Substitutions in a minibinder against a Niveibacterium DUF3293 protein

The starting design was a 76-residue minibinder, modelled with three helices resting against a DUF3293 domain-containing protein from Niveibacterium. All structures and binding effects described here were computed, not observed.

Target sequence: MISVADSTLPASLIEAYRSARYRILAPLSLTLQIDQPEPALTKLLNAHGSAAIVTAVNPGSRLLGAEENAQRLAALRRVVAEHGVAAWPARGESPLGEWPDEESLFLPGASHAFARTLAESFGQNAFVAIAHDLTPRLILLR

Starting design: NSNAIDELEKEGAEFVRELRKLRREKGLDPDKEEDREIFREKLKKFMKEVVGMTDESIERNIEEALEDVIKKVFKQ

Computed backbone of the complex, before any changes:
């Protein structure tokens, strides 16, 4: 894992990822925040050990058009389904509206190694990892 | 707990189906507060009894969750 000190990402971008609201939309409607444990995840994490949030859209944080992002999200859903991993709709949101909402997937039960591979294959700078401590952690890929 | 994911997915789908049925039977309007309150109370119950959320967690999440549910229930 790449620490903040070793990252090549701008500090402002890392802070944008950390301050984002990571919403699970269904079937479990929750807002998650980096480094803030969420007790509502207890049942899932006790049963399955890990979860992650990954997106395919806006690779490298470069805004793409809606159609291309929809195609990228569809591709991510296909890969996740091919591996037998559940995917629930999720969305990253800026707390002050500084950037547009970003569609993503919450992957209950996904290993962090699998999530890392997904995030890398879709050109992402980071993903969110959640373990038994119920705390979303930002994992930097660059 | 071997299928907690599958159970939540099933329960969530059933919840939305029940709300869509209720909308149709009573002609509910998403812009009327009285009608939104019906959905809010059912959603709180789902969050507590099915998801297992604490009252504190429900209070933090309920209004955004309600908007998400309303979109799903009234989506054509």
């Amino acid at each position: 894992m790449i620490s903040v000190a070793d990252s090549t990402l701008p500090a402002s971008l890392i802070e944008a990822y950390r301050s984002a609201r990571y919403r699970i939309l269904a079937p479990l409607s929750l807002t998650l925040q980096i480094d803030q444990p969420e007790p509502a995840l207890t049942k899932l994490l006790n049963a399955h050990g890990s979860a992650a949030i990954v997106t395919a859209v806006n690779p490298g944080s470069r805004l793409l058009g809606a159609e291309e992002n929809a195609q990228r999200l569809a591709a991510l859903r296909r890969v996740v389904a091919e591996h037998g991993v559940a995917a629930w709709p999720a969305r990253g949101e800026s707390p002050l509206g500084e950037w547009p909402d970003e569609e993503s997937l919450f992957l209950p039960g996904a290993s962090h190694a699998f999530a890392r591979t997904l995030a890398e294959s879709f050109g992402q700078n980071a993903f969110v990892a959640i373990a038994h401590d119920l705390t979303p952690r930002l994992i930097l890929l660059r | 707990n071997s299928n907690a994911i599958d159970e939540l997915e099933k329960e969530g789908a059933e919840f939305v189906r029940e709300l869509r049925k209720l909308r149709r039977e009573k002609g509910l309007d998403p812009d009327k507060e009285e009608d939104r309150e019906i959905f809010r109370e059912k959603l709180k119950k789902f969050m507590k009894e099915v998801v297992g959320m604490t009252d504190e967690s429900i209070e933090r999440n309920i209004e955004e969750a309600l908007e998400d549910v309303i979109k799903k229930v009234f989506k054509q």

In the first helix, binder Ile5, Leu8 and Glu9 gathered around target Trp88. The end of the second helix and the following loop met target Leu28, Ala40 and Lys43. The third helix was more polar, pairing binder Arg60, Glu64 and Asp68 with target Glu38, Arg21 and Arg23, respectively. Each round altered the current lead, the best design up to that point.

Round 1 tested Glu64Leu, and according to the prediction, the variant bound about as well as the starting design. The glutamate had formed a salt bridge with target Arg21 and hydrogen bonds with Arg23 and Thr31, but sat near the target's negative Glu93. Leucine simply leaned on Arg23. Relief from repulsion may have offset the lost bonds. The lead was unchanged.

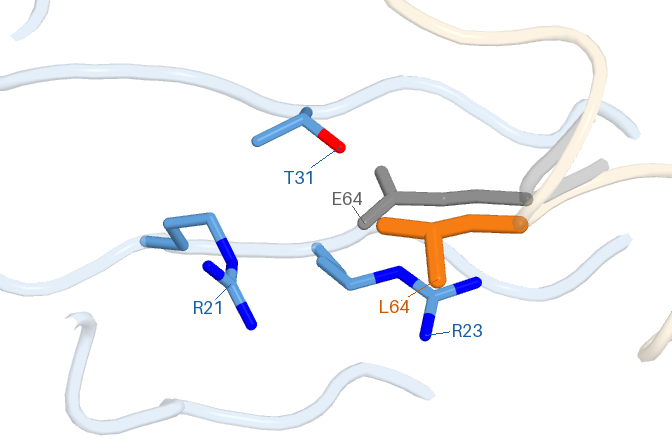
Glu64Leu, with the old side chain in gray, the new one in orange and target Arg21, Arg23 and Thr31 in blue. Only one of the repeated predictions is pictured each time, with dashes for its possible hydrogen bonds; the text counts only contacts that most of the models share.

In round 2, Met53Leu greatly weakened predicted affinity and was dropped. The methionine, in the loop before the third helix, had rested against target Ala40. The variant could not be placed reliably, so the cause is uncertain, but branched leucine may fit poorly where a longer, flexible side chain lay.

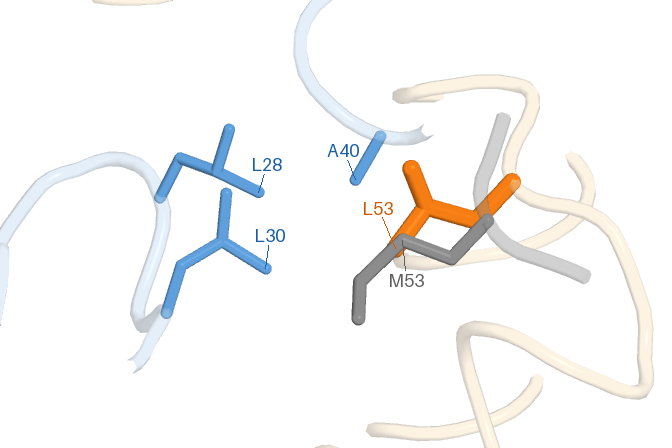
Met53Leu with target Leu28, Leu30 and Ala40.

Introduced in round 3, Ile5Val was a large setback for modelled binding and was not kept. The isoleucine had nestled among target His48, Trp88 and Pro108. No dependable placement emerged for the variant. Valine is just one carbon smaller, which suggests that this hydrophobic site needs to be well filled.

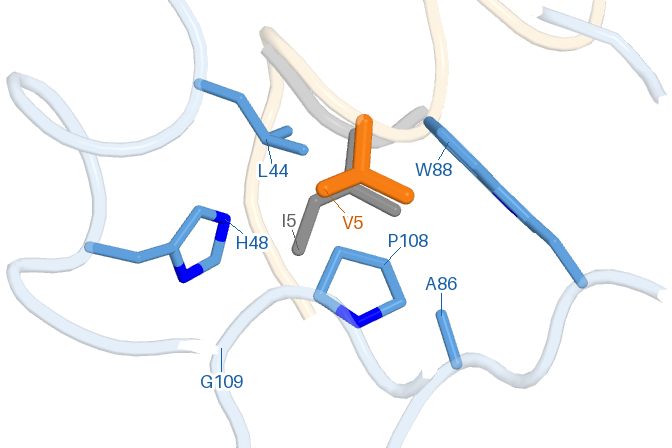
Ile5Val with target Leu44, His48, Trp88 and Pro108.

The Arg60Asp variant of round 4 was predicted to bind less well than the current lead and was set aside. Arginine had formed a salt bridge with target Glu38. The variant's position was uncertain, but reversing the charge would remove that attraction and could replace it with repulsion.

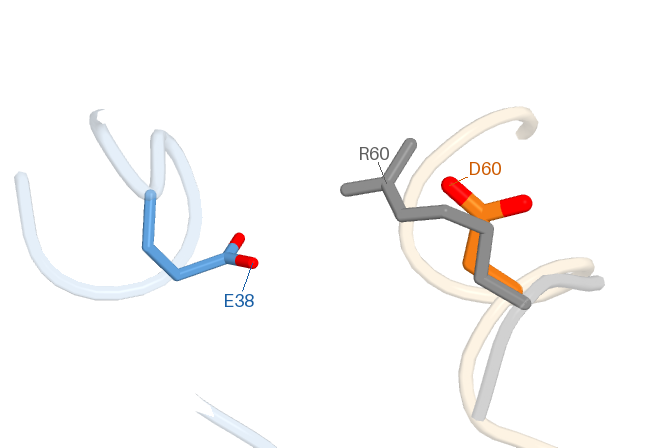
Arg60Asp with target Glu38.

Round 5 combined Glu9Phe and Asn61Phe, which sharply lowered computed affinity. Binder Glu9 had lain against target Trp88 and hydrogen-bonded to it, while Asn61, in the third helix, had touched target Leu30 and bonded to the backbone of Thr31. Phenylalanine side chains can make neither bond, but with paired changes and no trustworthy model, neither substitution could be singled out. Both were discarded.

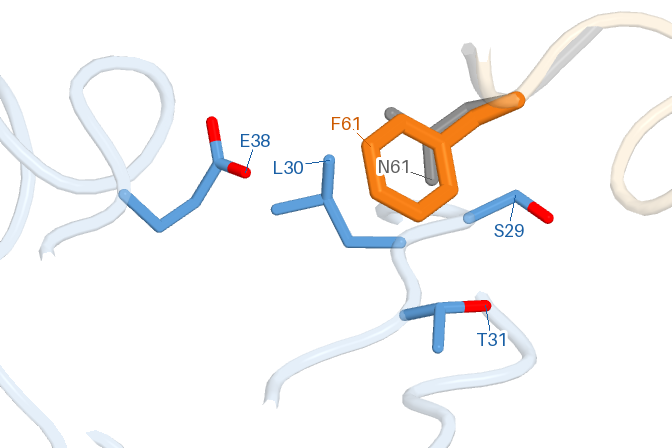
Asn61Phe with target Ser29, Leu30, Thr31 and Glu38, the variant laid onto the earlier design's pose.

In round 6, Asn61His was an improvement for predicted binding. Histidine gave up the asparagine's bond to the target Thr31 backbone, but lay against Leu30, Thr31 and Glu38 and hydrogen-bonded to Glu38. A ring that is both flat and polar plausibly suited this mixed surface. The variant became the current lead.

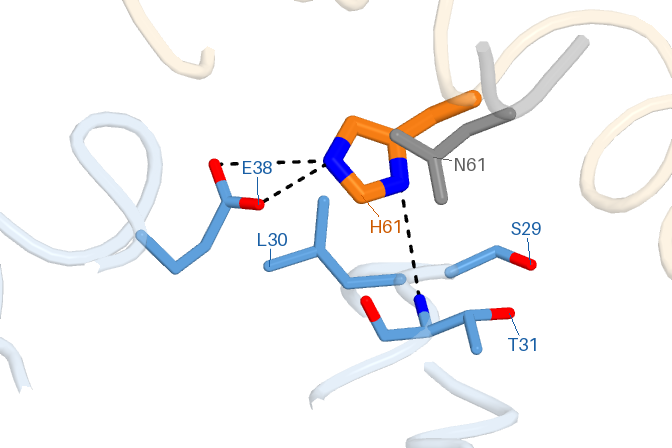
Asn61His with target Ser29, Leu30, Thr31 and Glu38.

According to the prediction for round 7, Leu8Tyr bound far worse than the current lead, so it went no further. The leucine had sat between target Leu44 and Trp88. The variant found no convincing position, perhaps because tyrosine's large ring and hydroxyl could not be accommodated there.

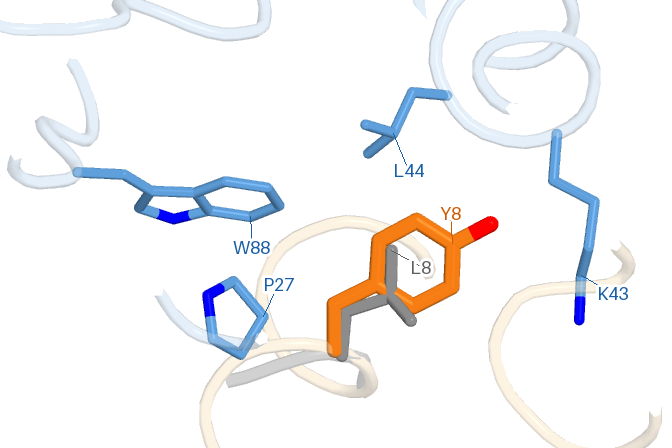
Leu8Tyr with target Pro27, Lys43, Leu44 and Trp88.

Round 8 paired Asn1Gln with Asp68Ser and greatly weakened modelled affinity. The terminal asparagine had only grazed target Ala47 and His48, and glutamine made no lasting contact. Serine kept a hydrogen bond to target Arg23 but lost the aspartate's salt bridge there and its hold on Ser29. Binder Val50 also lost its backbone bond to target Lys43. The missing charge is a plausible cause, though it was not tested alone. Neither change was kept.

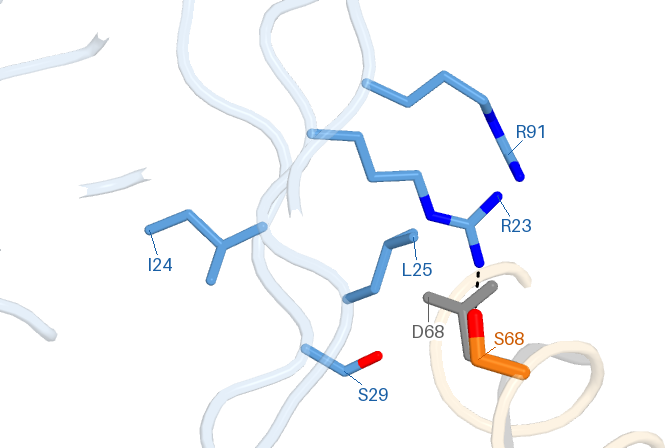
Asp68Ser with target Arg23, Leu25, Ser29 and Arg91.

Phe46His, in round 9, was a setback for computed binding and was dropped. This second-helix phenylalanine had merely brushed target Pro27, and histidine made no consistent contact. So small a difference hardly explains the result, although the phenylalanine may have supported the binder's own core.

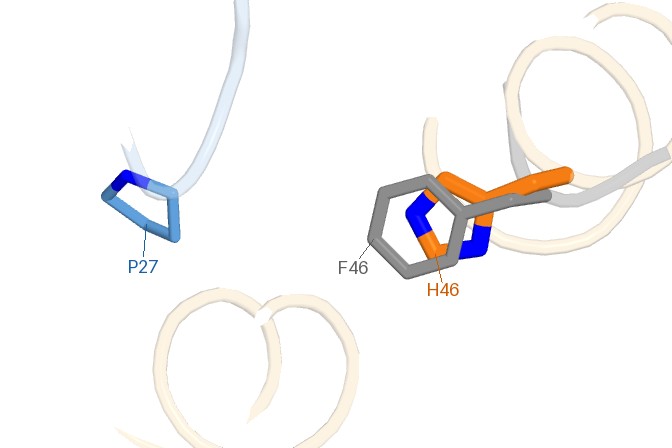
Phe46His with target Pro27.

The round 10 variant, Glu7Asp with Glu9Gln, was predicted to bind far more weakly and was abandoned. Binder Glu7 had scarcely reached target Lys43, whereas Glu9 had bonded to target Trp88. The variant could not be positioned with confidence. Losing Glu9 was common to this round and round 5, which casts suspicion on that change without isolating it.

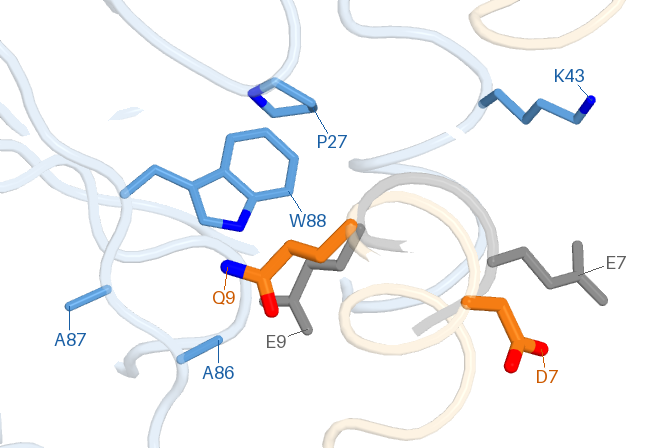
Glu7Asp and Glu9Gln with target Pro27, Lys43, Ala86 and Trp88.

In round 11, Lys72Met improved predicted affinity. The lysine, late in the third helix, had hydrogen-bonded to the backbone of target Leu25. Methionine instead settled against Ala26, while binder His61 lost its contact with target Thr31. An uncharged side chain may better suit this nonpolar target loop. The substitution joined Asn61His in the lead.

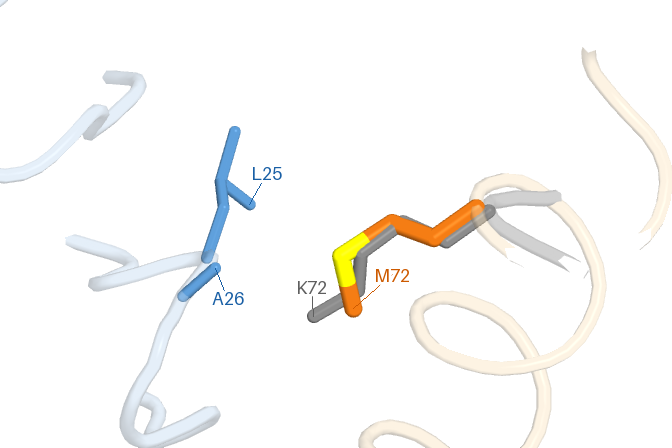
Lys72Met with target Leu25 and Ala26.

Round 12 introduced Ala4Val, a gain for modelled binding. The alanine, early in the first helix, had touched target Lys43 and made a backbone hydrogen bond with His48. Valine preserved both and also reached Leu44 and Ala47, so its extra methyl groups probably filled spare room along the target helix. It was carried forward.

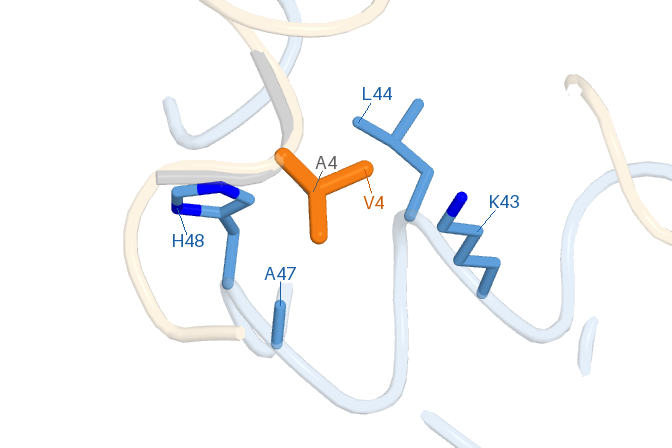
Ala4Val with target Lys43, Leu44, Ala47 and His48.

Round 13 combined Leu8Ile and Ser57Asp, and the variant was computed to bind better than the current lead. Isoleucine kept the leucine's contact with target Trp88 and added Pro27. In the third helix, serine had only skimmed target Glu38 and Ala40, whereas aspartate fitted against Pro39 and Ala40, despite nearing the like charge of Glu38. Closer packing at either site could account for the gain, and both substitutions entered the lead.

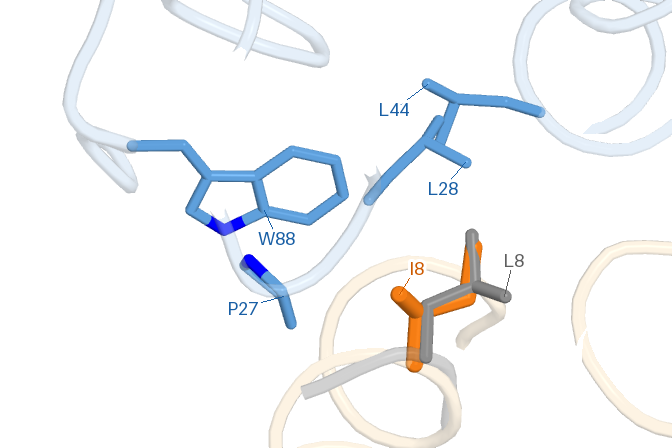
Leu8Ile with target Pro27, Leu28, Leu44 and Trp88.

In round 14, Asp57Gln with His61Phe reduced predicted affinity. Glutamine stayed against target Pro39 and Ala40 without the charge conflict. Phenylalanine covered target Leu30, Thr31 and Glu38 but lacked the histidine's hydrogen bond. Farther along, binder Asp68 lost its packing with target Ser29, and binder Lys71 no longer lay near the like-charged target Arg91. These mixed changes pointed to no single cause, and the pair was dropped.

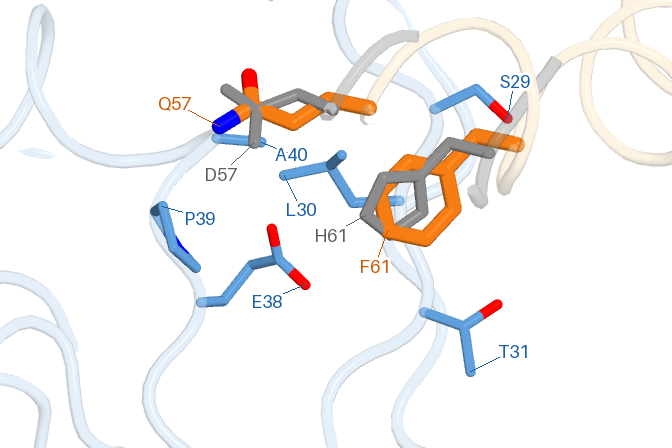
Asp57Gln and His61Phe with target Leu30, Thr31, Glu38, Pro39 and Ala40.

The reversion His61Asn, in round 15, was roughly neutral for modelled binding. Asparagine kept the contact with target Leu30 but lost all contact with Glu38. The advantage seen in round 6 therefore seemed to depend on the rest of the design, and the bond to Glu38 appeared dispensable here. The lead retained histidine.

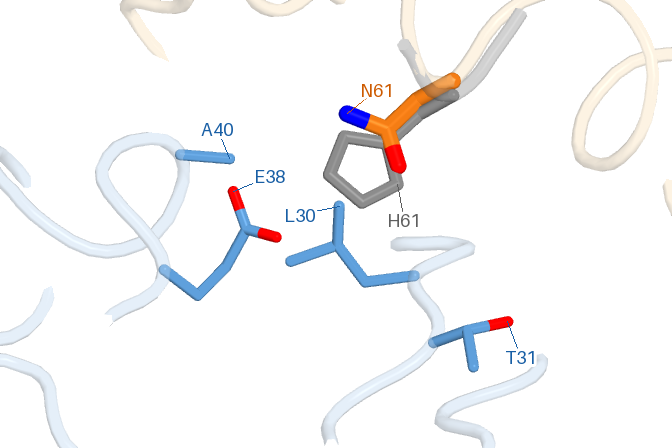
His61Asn with target Leu30, Thr31, Glu38 and Ala40.

According to the prediction, the Glu7Val variant of round 16 bound much like the current lead. By then the glutamate formed a salt bridge with target Lys43, while valine made no persistent contact. That bridge apparently added little, as is common when charges are exposed to water. Glutamate stayed.

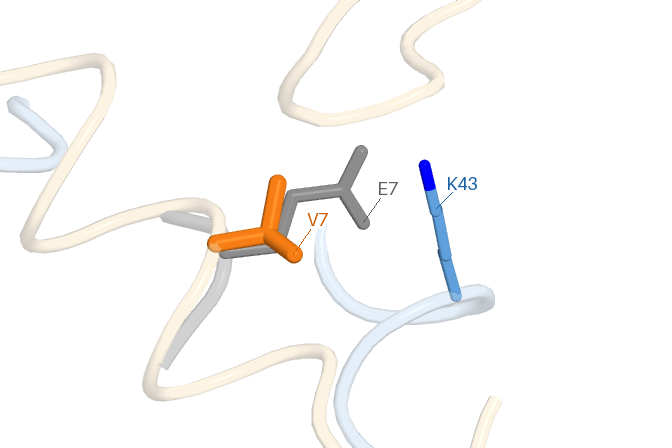
Glu7Val with target Lys43.

In round 17, Ala65Gln weakened computed affinity and was not adopted. The third-helix alanine had lightly touched target Ser29, and glutamine pressed against it and bonded to its backbone. However, binder Asp57 lost contact with target Ala40, and binder Glu64 drew away from target Arg23 and Glu93. The longer side chain may have gained its bond by displacing the helix.

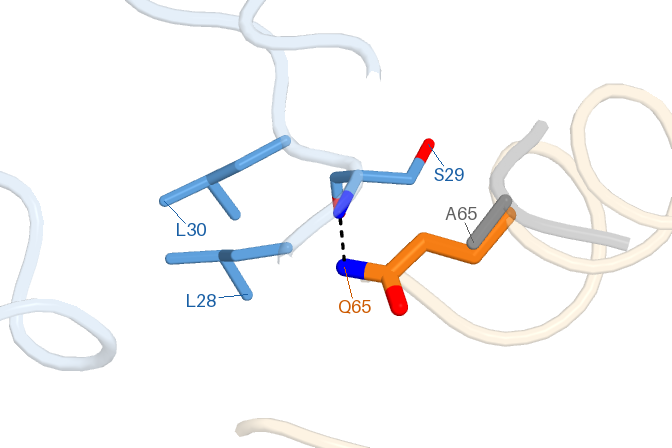
Ala65Gln with target Leu28, Ser29 and Leu30.

The best design overall came from round 13 and carried Ala4Val, Leu8Ile, Ser57Asp, Asn61His and Lys72Met. It was predicted to bind far better than the starting design, with a confidently modelled interface.

Final design: NSNVIDEIEKEGAEFVRELRKLRREKGLDPDKEEDREIFREKLKKFMKEVVGMTDEDIERHIEEALEDVIKMVFKQ

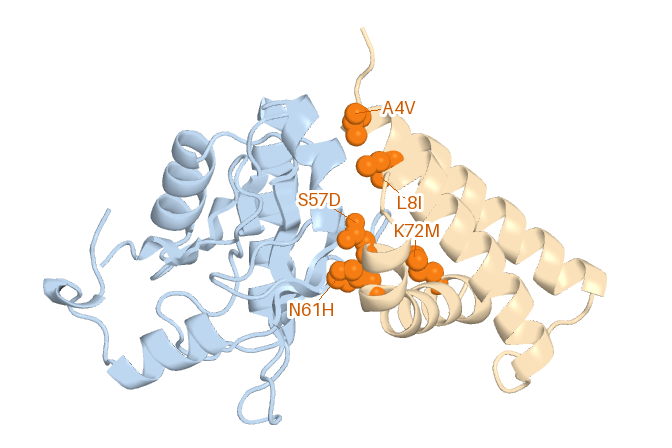
The whole final complex, with the target in pale blue, the binder in pale orange and side chains that differ from the start as orange spheres.

For this target, the predictions favored snug aliphatic side chains on the binder's first helix: valine at position 4 against target Leu44 and Ala47, isoleucine at 5 beside target His48 and Pro108, and leucine or isoleucine at 8 against target Trp88. They also favored methionine at binder positions 53 and 72, near target Ala40 and Ala26, and keeping binder Phe46. Among polar contacts, they supported binder Arg60 opposite target Glu38 and, on evidence from paired changes only, binder Glu9 at target Trp88, Asp68 at target Arg23 and Asp57 near target Pro39. Histidine at binder position 61 matched or bettered asparagine, while positions 7 and 64 each tolerated a hydrophobic replacement.

The predictions argued against shrinking binder Ile5, putting leucine at 53, reversing the charge at 60, or adding bulk such as tyrosine at 8 or glutamine at 65. Overall, they favored modest gains in packing that left the neighboring contacts largely in place.